# Antibody substitutions around a tryptophan of a protein adenylyltransferase

A tryptophan on a helix was the most distinctive residue of this binding site. It belonged to the target, a protein adenylyltransferase, and the binder was an antibody Fv made of heavy-chain and light-chain variable domains. All structures and effects on binding described here came from computational prediction, and none was measured in a laboratory.

Target sequence: MKSADEIRKILRECLPEIQKKYGVTSIGIFGSYARGEAAPASDIDIIVEFDKPIGWELVDLADYLESRLHHNVDLVIRRSLHPLIRDTILAEVQYA

Starting design: VH: EVQLVQSGAEVKKPGESLKISCKGSGYTFTVRLIGWVRQMPGKGLEWMGYITPGSGNARYSEKFKVQVTISADKSISTAYLQWSSLKASDTAMYYCARLGDANGLSSYLDVWGQGTLVTVSS VL: DIVMTQTPLSLSVTPGQPASISCRSSQSLVLYKDLNLLHWYLQKPGQSPQLLIYEASNRASGVPDRFSGSGSGTDFTLKISRVEAEDVGVYYCMQAVRYPPTFGQGTKVEIK

Co-folded model of the target and the binder:
Amino acid sequence: MKSADEIRKILRECLPEIQKKYGVTSIGIFGSYARGEAAPASDIDIIVEFDKPIGWELVDLADYLESRLHHNVDLVIRRSLHPLIRDTILAEVQYA
Amino acid sequence: EVQLVQSGAEVKKPGESLKISCKGSGYTFTVRLIGWVRQMPGKGLEWMGYITPGSGNARYSEKFKVQVTISADKSISTAYLQWSSLKASDTAMYYCARLGDANGLSSYLDVWGQGTLVTVSS
Amino acid sequence: DIVMTQTPLSLSVTPGQPASISCRSSQSLVLYKDLNLLHWYLQKPGQSPQLLIYEASNRASGVPDRFSGSGSGTDFTLKISRVEAEDVGVYYCMQAVRYPPTFGQGTKVEIK
Repeated sequence: MKSADEIRKILRECLPEIQKKYGVTSIGIFGSYARGEAAPASDIDIIVEFDKPIGWELVDLADYLESRLHHNVDLVIRRSLHPLIRDTILAEVQYA
Repeated sequence: EVQLVQSGAEVKKPGESLKISCKGSGYTFTVRLIGWVRQMPGKGLEWMGYITPGSGNARYSEKFKVQVTISADKSISTAYLQWSSLKASDTAMYYCARLGDANGLSSYLDVWGQGTLVTVSS
Repeated sequence: DIVMTQTPLSLSVTPGQPASISCRSSQSLVLYKDLNLLHWYLQKPGQSPQLLIYEASNRASGVPDRFSGSGSGTDFTLKISRVEAEDVGVYYCMQAVRYPPTFGQGTKVEIK
């Protein structure tokens, strides 16, 4: 099971490609992996921002990240966070 | 007012080429995706593919990948659907539609063109 | 591809009475937590489709409040609280959680 630091290192390595291909402006982890509380079956919660509206390229990005991390991811767009939980999630995010 | 205005109805013969157009107005054309939807006579709606007008990159459903070309000319705010060799089975109504943007996610069709009827018969 | 199944395929309604249309998907339409990428369109006779409901329950601009969407996961419902003559046409649900987006077969609503 990868640590938060190991995951962030991999995301940082991916960042040039995903910035160019998908317009990703930031990427980070949150949830159980960010808190060091992940179980083996836990998905990696990843938060992203884009410089443009995104369609189904979001699914393509999730698949790419899963292949690089060798683990299931749950990919979230920062602007789509529910207002009631946004501050809680953003307080724990660890950006790449 | 946001509008998508499509080119007029077409009557063609098998083997002919065709390019139909979809002109957007009332918004900045490059900030939204444009999708294409087919409706065969008396049938439901079928997704064909979409284009990112800013980059010109198109993505097709597998069924339509080799049958049509989707393109755009952002300098005139226009998307296109094109056949190199029409078949009688291409007879249908073709709609363009703009994808909406809910918090940066584009997944629904918020504005539709009026449709272009394409009739292909021998 | 995700299969979308609508029931009924045809519906005759007395004016002023409610109508209910079901849409069921072969896979969950949830994208991240509570976001259901299920959309509803109405195609009136001789017209282009128009957006009614996006993300399962949000009414599009200009859509009367007699239209409501509900449901989550794989089971979704469009309700019309009081059907009016202008509501006739074919209603389609569409999933957008996985590419390619796919439509239900349509439900034709008529006035009897």

Residues were numbered sequentially along each chain, without an antibody numbering scheme. In the starting model, target Trp56 was surrounded by heavy-chain Trp47, Tyr50 and Leu99 and light-chain Ala96, Tyr99 and Pro101. Heavy-chain Arg59 formed a salt bridge with target Asp60, and heavy-chain Ser106 made a backbone-to-backbone hydrogen bond with target Ile54. Each trial was built on, and compared with, the best design so far, called the current lead.

## Trial 1: light-chain Y32L + A96S

Light-chain Y32L + A96S was predicted to improve binding and became the current lead. In CDR-L1, Tyr32 had rested against target Val76, whereas leucine met target Leu75 on the same strand. In CDR-L3, Ser96 kept alanine's packing and backbone hydrogen bond with target Trp56.

The heavy chain also gained contacts: Gly104 hydrogen-bonded through its backbone to target Arg79, Leu105 reached target Leu58, and Ser106 added a hydrogen bond to the backbone of target Ile54. Because the substitutions came together, neither could be credited alone.

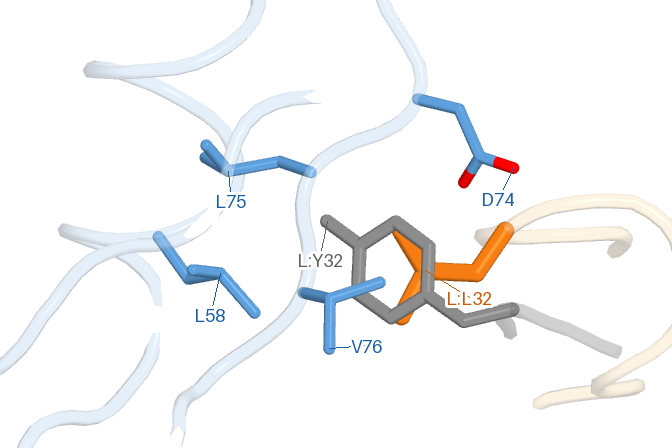
Light-chain Y32L, with the old side chain in gray, the new one in orange, and target Leu58, Asp74, Leu75 and Val76 in blue. The close-ups each come from a single predicted structure, whose polar contacts are dashed; the discussion ignores those that don't recur across predictions.

## Trial 2: heavy-chain G104D

Heavy-chain G104D, in CDR-H3, was predicted to be strongly deleterious and was dropped. Glycine's backbone hydrogen bond to target Arg79 gave way to a glancing contact with target Ser80. Heavy-chain Ser106 lost its hydrogen bonds to target Ile54, and light-chain Lys33 its packing against target Asp74, although heavy-chain Ser107 gained contact with target Trp56. Aspartate may have disturbed the shape of the loop.

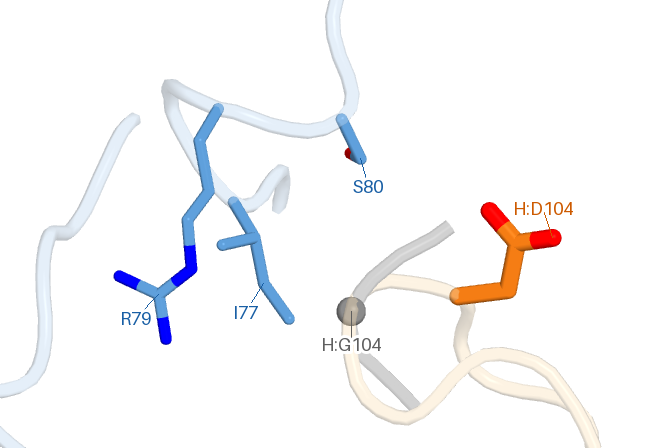
Heavy-chain G104D beside target Ile77, Arg79 and Ser80.

## Trial 3: heavy-chain Y50R

With heavy-chain Y50R, in CDR-H2, the design was expected to be a much weaker binder, so the current lead stood. Tyrosine had lain against target Trp56 and hydrogen-bonded to target Glu57. Arginine could in principle pair with that glutamate, but the variant could not be placed reliably on the target. A complementary charge was apparently no replacement for the ring and its hydroxyl.

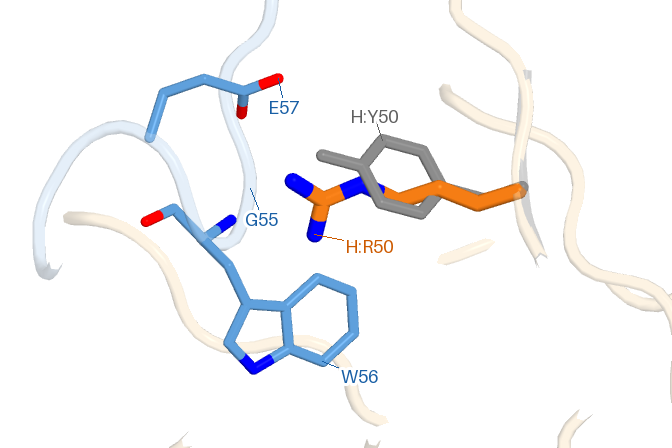
Heavy-chain Y50R, laid onto the earlier design's pose, with target Gly55, Trp56 and Glu57.

## Trial 4: light-chain L32F

Light-chain L32F was predicted to be beneficial and was carried forward. Leucine had engaged target Leu75; phenylalanine kept that contact and added target Leu58, Ala62 and Asp74. The larger, flat side chain thus spanned a helix and a strand, probably covering this largely nonpolar patch more fully.

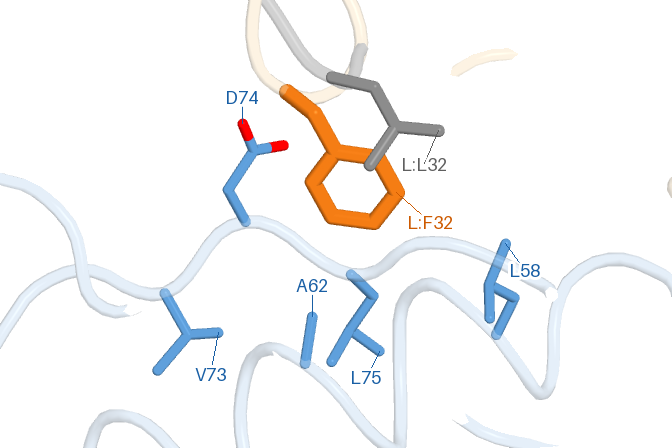
Light-chain L32F among target Leu58, Ala62, Val73, Asp74 and Leu75.

## Trial 5: heavy-chain R59I

Heavy-chain R59I, in CDR-H2, was predicted to impair binding and was not kept. The salt bridge with target Asp60 disappeared, and isoleucine found no consistent partner. A short, nonpolar side chain has neither the reach nor the charge to pair with this helical aspartate, which likely explained the result.

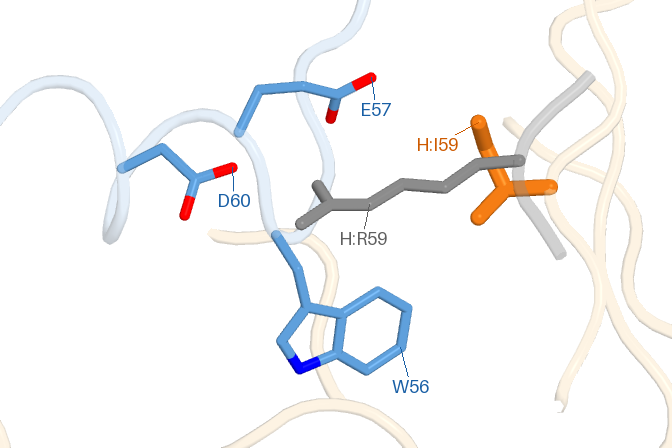
Heavy-chain R59I near target Trp56, Glu57 and Asp60.

## Trial 6: light-chain F32Y

Light-chain F32Y, a return to the starting residue, was expected to give a weaker binder, so phenylalanine stayed. Tyrosine still met target Leu58 and Leu75, added Val76 and hydrogen-bonded to the Leu75 backbone, but it left target Ala62 and Asp74. The hydroxyl may have drawn the ring into a less favorable position. A new hydrogen bond need not be a net gain, since its partners must give up their bonds to water.

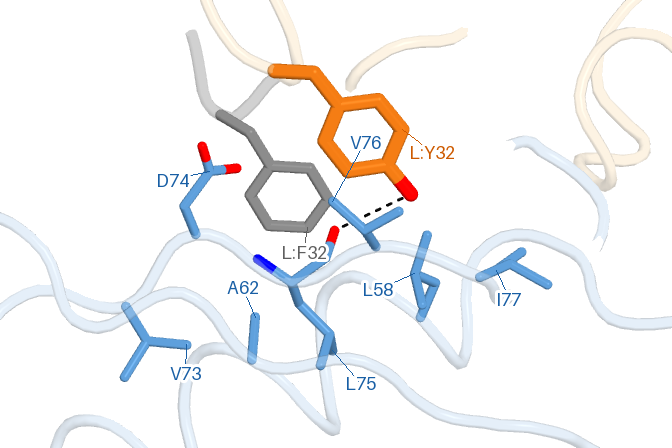
Light-chain F32Y with target Leu58, Ala62 and the stretch from Val73 to Ile77.

## Trial 7: heavy-chain G104R

Heavy-chain G104R was predicted to be roughly neutral and was not adopted. In the current lead, glycine only grazed target Ile54, Ile77 and Arg79, and arginine was similarly loose against target Ile77 and Ser80. Heavy-chain Ala102 and Asn103 gained packing with target Pro53 and Arg79, respectively, while light-chain Phe32 lost target Leu58. Since so large a residue was tolerated, aspartate's earlier penalty probably reflected its charge or shape more than its bulk.

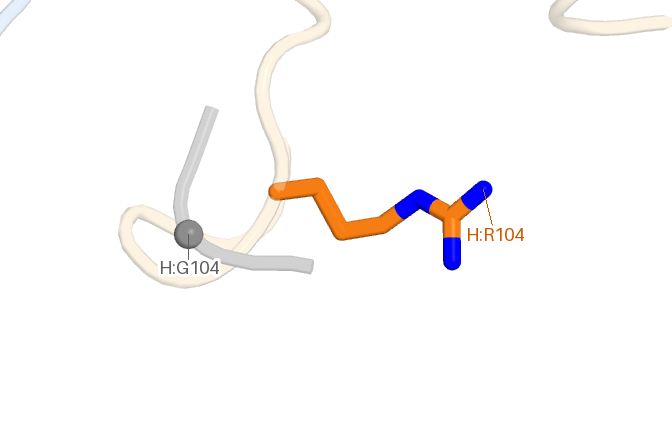
Heavy-chain G104R, with the old binder laid onto the new pose and no target residue close enough to be drawn.

## Trial 8: heavy-chain L33I + light-chain Y99D

Together, heavy-chain L33I + light-chain Y99D were predicted to impair binding severely, and both were discarded. Leu33 in CDR-H1 had contacted target Pro53, and Tyr99 in CDR-L3 had flanked target Trp56. No dependable model of the new complex emerged. Placing a carboxylate beside the tryptophan was a plausible cause, but its effect could not be separated from that of the isoleucine.

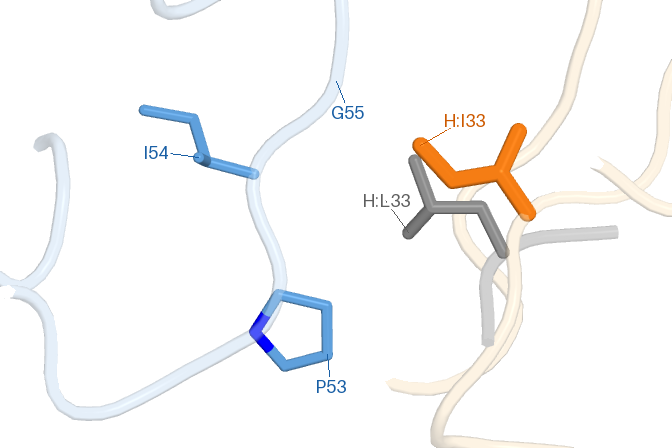
Heavy-chain L33I beside target Pro53, Ile54 and Gly55.

## Trial 9: heavy-chain R59N + light-chain Y99F

The variant carrying heavy-chain R59N + light-chain Y99F was expected to be a weaker binder and was set aside. Phenylalanine preserved the aromatic contact with target Trp56, whereas asparagine lost the salt bridge to target Asp60 and only brushed target Glu57. The resemblance to trial 5 pointed to the missing charge, though a contribution from the lost tyrosine hydroxyl could not be excluded.

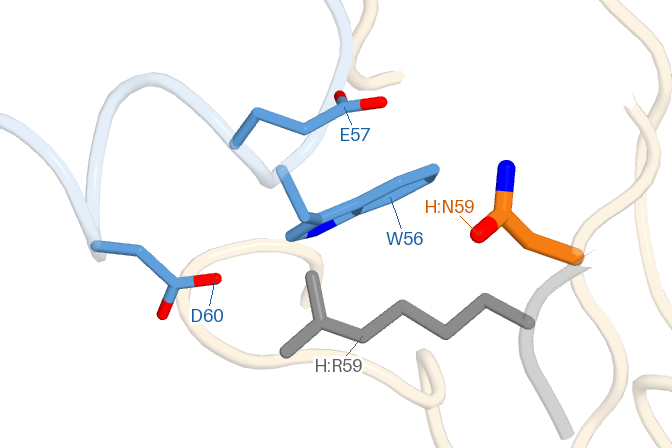
Heavy-chain R59N with target Trp56, Glu57 and Asp60.

## Trial 10: light-chain P101L

Light-chain P101L, in CDR-L3, was predicted to be highly deleterious, and proline was retained. Like proline, leucine contacted target Trp56, but the antibody shifted on the target. Heavy-chain Trp47, a framework residue, parted from target Trp56, heavy-chain Leu33 left target Pro53, and heavy-chain Tyr50 lost its hydrogen bond to target Glu57. Compact, rigid proline probably allowed both chains to close around the tryptophan.

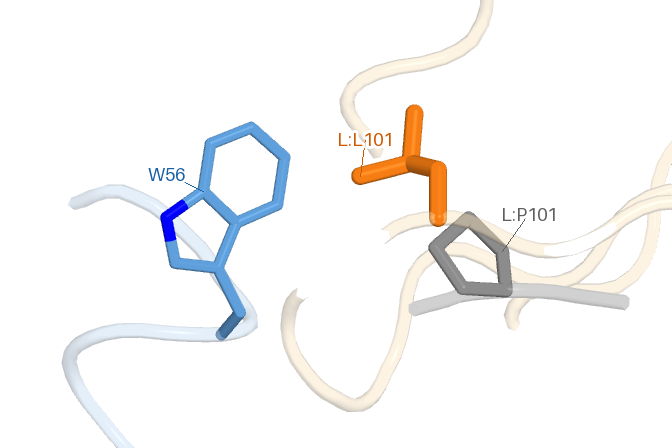
Light-chain P101L next to target Trp56.

## Trial 11: light-chain V97Y

A much weaker binder was expected from light-chain V97Y, which was rejected. At this CDR-L3 position, valine and tyrosine alike made only marginal contact with target Trp56 and Val59, so the local contacts did not explain the result. Light-chain Phe32 and Lys33 lost their packing against target Leu58 and Asp74, respectively, hinting at an indirect disturbance of CDR-L1.

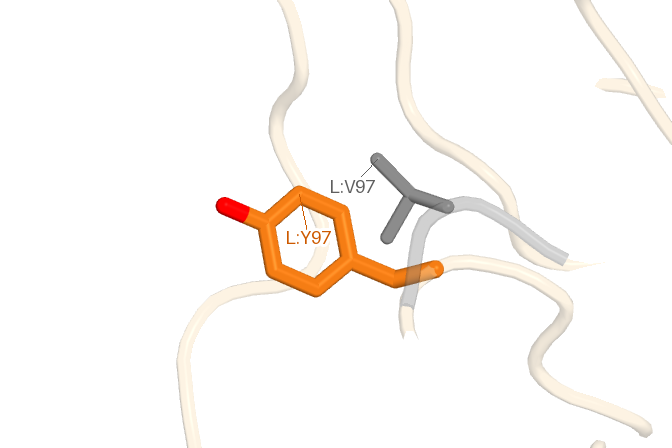
Light-chain V97Y, with no target residue near enough to be drawn.

## Trial 12: heavy-chain Y50W

Heavy-chain Y50W was predicted to impair binding greatly, leaving the current lead unchanged. Tyrosine had combined packing against target Trp56 with a hydrogen bond to target Glu57, while the variant's placement was too uncertain to interpret. Taken with Y50R, this suggested that the position depended on tyrosine's particular size and hydroxyl, and that aromatic character alone was insufficient.

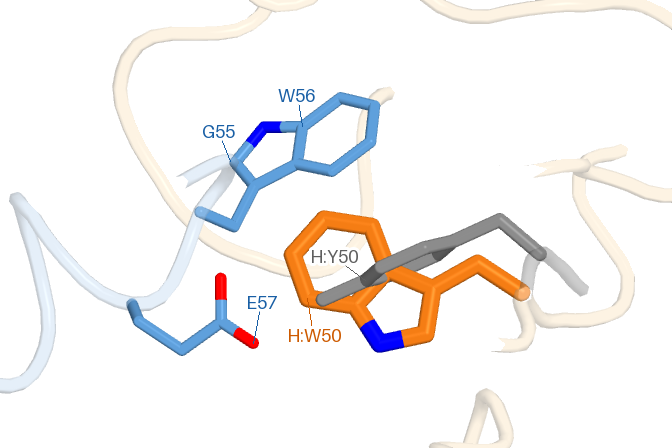
Heavy-chain Y50W near target Gly55, Trp56 and Glu57.

## Trial 13: light-chain K33P

Light-chain K33P, in CDR-L1, was predicted to be severely deleterious and went no further. Lysine had formed salt bridges with target Asp45 and Asp74, both on strands, and had also lain against Asp74. The variant yielded no trustworthy bound arrangement. Proline removes the positive charge and constrains the backbone, and either change could have been responsible.

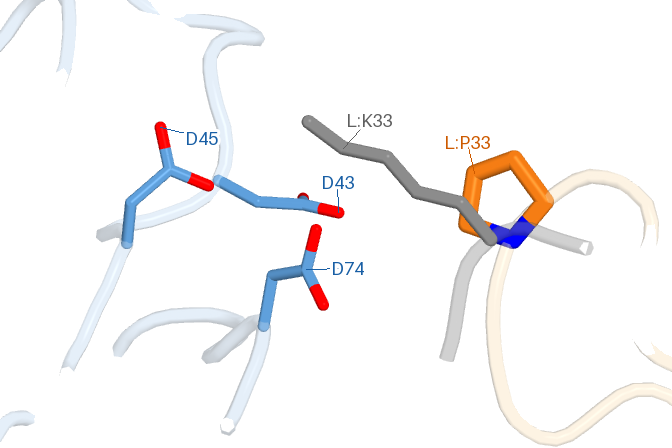
Light-chain K33P with target Asp43, Asp45 and Asp74.

## Trial 14: heavy-chain L105M

With heavy-chain L105M, in CDR-H3, the design was expected to be a stronger binder, and it became the current lead. Methionine kept leucine's contacts with target Gly55 and Leu58 and also reached target Trp56. Heavy-chain Tyr50 gained packing against target Glu57, and heavy-chain Asn103 a backbone hydrogen bond to target Ser80. The longer, unbranched side chain probably followed the nonpolar surface beside the tryptophan more closely.

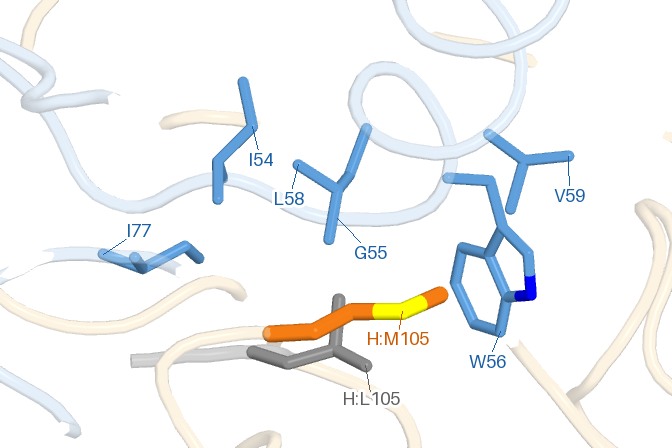
Heavy-chain L105M among target Ile54, Gly55, Trp56, Leu58, Val59 and Ile77.

## Trial 15: heavy-chain T52L + D101G

Heavy-chain T52L + D101G was predicted to impair binding sharply, and neither substitution was kept. In CDR-H2, Thr52 had only skimmed target Lys52 and Pro53, whereas leucine settled against Pro53. In CDR-H3, glycine gave up aspartate's faint contact with target Arg79.

Elsewhere in the heavy chain, Leu33 lost target Pro53, Tyr50 its packing against target Glu57, and Ser106 a hydrogen bond to the backbone of target Ile54. Leucine may have displaced its neighbors, or glycine may have loosened CDR-H3; the trial could not distinguish these.

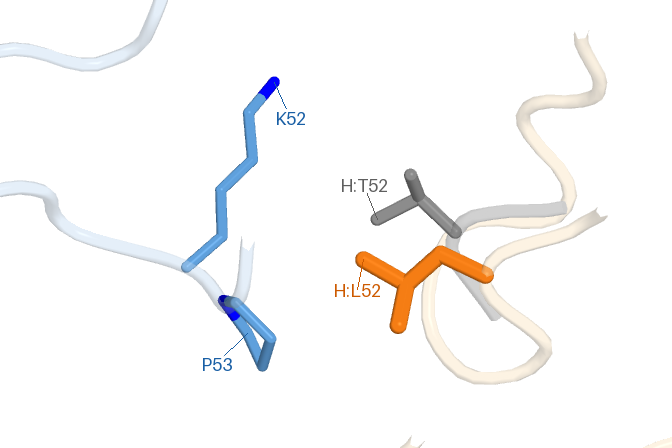
Heavy-chain T52L beside target Lys52 and Pro53.

## Trial 16: heavy-chain S106H

Heavy-chain S106H, in CDR-H3, was predicted to leave binding essentially unchanged, so serine stayed. Histidine preserved the hydrogen bonds to the backbone of target Ile54 and added packing against target Pro53 and Ile54. The extra contact brought no evident benefit, suggesting that hydrogen bonding to this target loop mattered more than covering it.

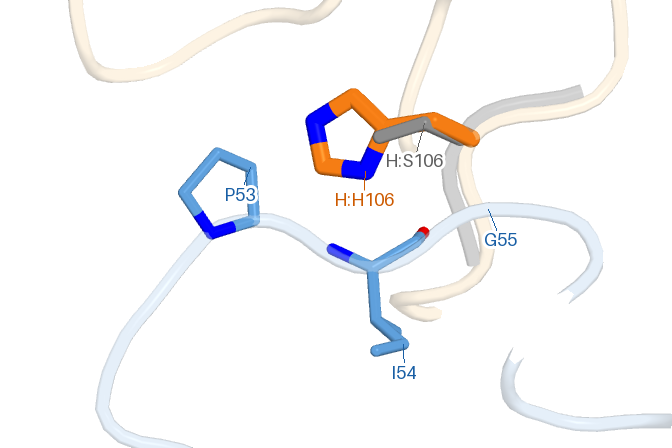
Heavy-chain S106H with target Pro53, Ile54 and Gly55.

## Trial 17: light-chain S96W

Light-chain S96W was expected to produce a far weaker binder and was discarded. Serine had sat against target Trp56 and hydrogen-bonded to it through the backbone, as alanine had before. With tryptophan here, the complex could not be modelled with any certainty. The position probably had room only for a small side chain.

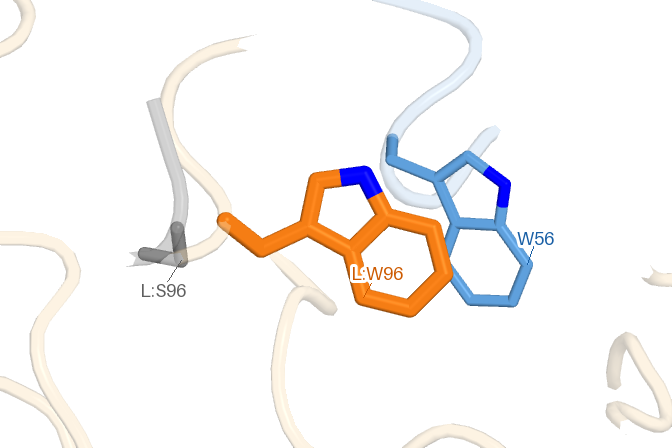
Light-chain S96W next to target Trp56.

## The final design: light-chain Y32F + A96S and heavy-chain L105M

The design from trial 14 ranked highest in the series. It was expected to be a much stronger binder than the starting design, and its interface was predicted with confidence.

Final design: VH: EVQLVQSGAEVKKPGESLKISCKGSGYTFTVRLIGWVRQMPGKGLEWMGYITPGSGNARYSEKFKVQVTISADKSISTAYLQWSSLKASDTAMYYCARLGDANGMSSYLDVWGQGTLVTVSS VL: DIVMTQTPLSLSVTPGQPASISCRSSQSLVLFKDLNLLHWYLQKPGQSPQLLIYEASNRASGVPDRFSGSGSGTDFTLKISRVEAEDVGVYYCMQSVRYPPTFGQGTKVEIK

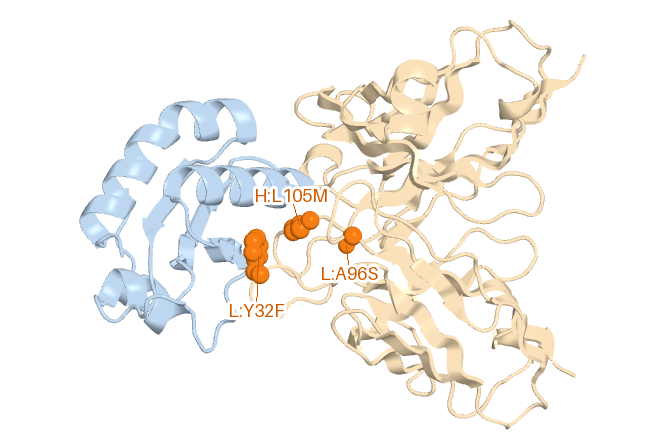
The whole final complex, with the target in pale blue, the binder in pale orange and the side chains that differ from the start as orange spheres.

## What this target wanted from a binder

The predictions favored a close-fitting enclosure for target Trp56, built from heavy-chain Trp47, Tyr50, Leu99 and Met105 and light-chain Ser96, Tyr99 and Pro101. Within it, they preferred tyrosine at heavy-chain 50, flexible methionine at heavy-chain 105, a small residue at light-chain 96 and proline at light-chain 101. Nearby, the patch around target Leu58, Ala62 and Leu75 was best served by an aromatic ring without a hydroxyl at light-chain 32.

Around this core, the favored design met acidic residues with positive ones: heavy-chain Arg59 paired with target Asp60, light-chain Lys33 with target Asp45, and light-chain Arg98, which was never varied, with target Asp63. Heavy-chain 106 held the backbone of target Ile54 as either serine or histidine.

The predictions argued against removing the charges at heavy-chain 59 and light-chain 33, adding bulk at light-chain 96, 97 or 101, and placing aspartate at heavy-chain 104. Added contact tended to be favored when it extended nonpolar packing while leaving the existing interactions intact.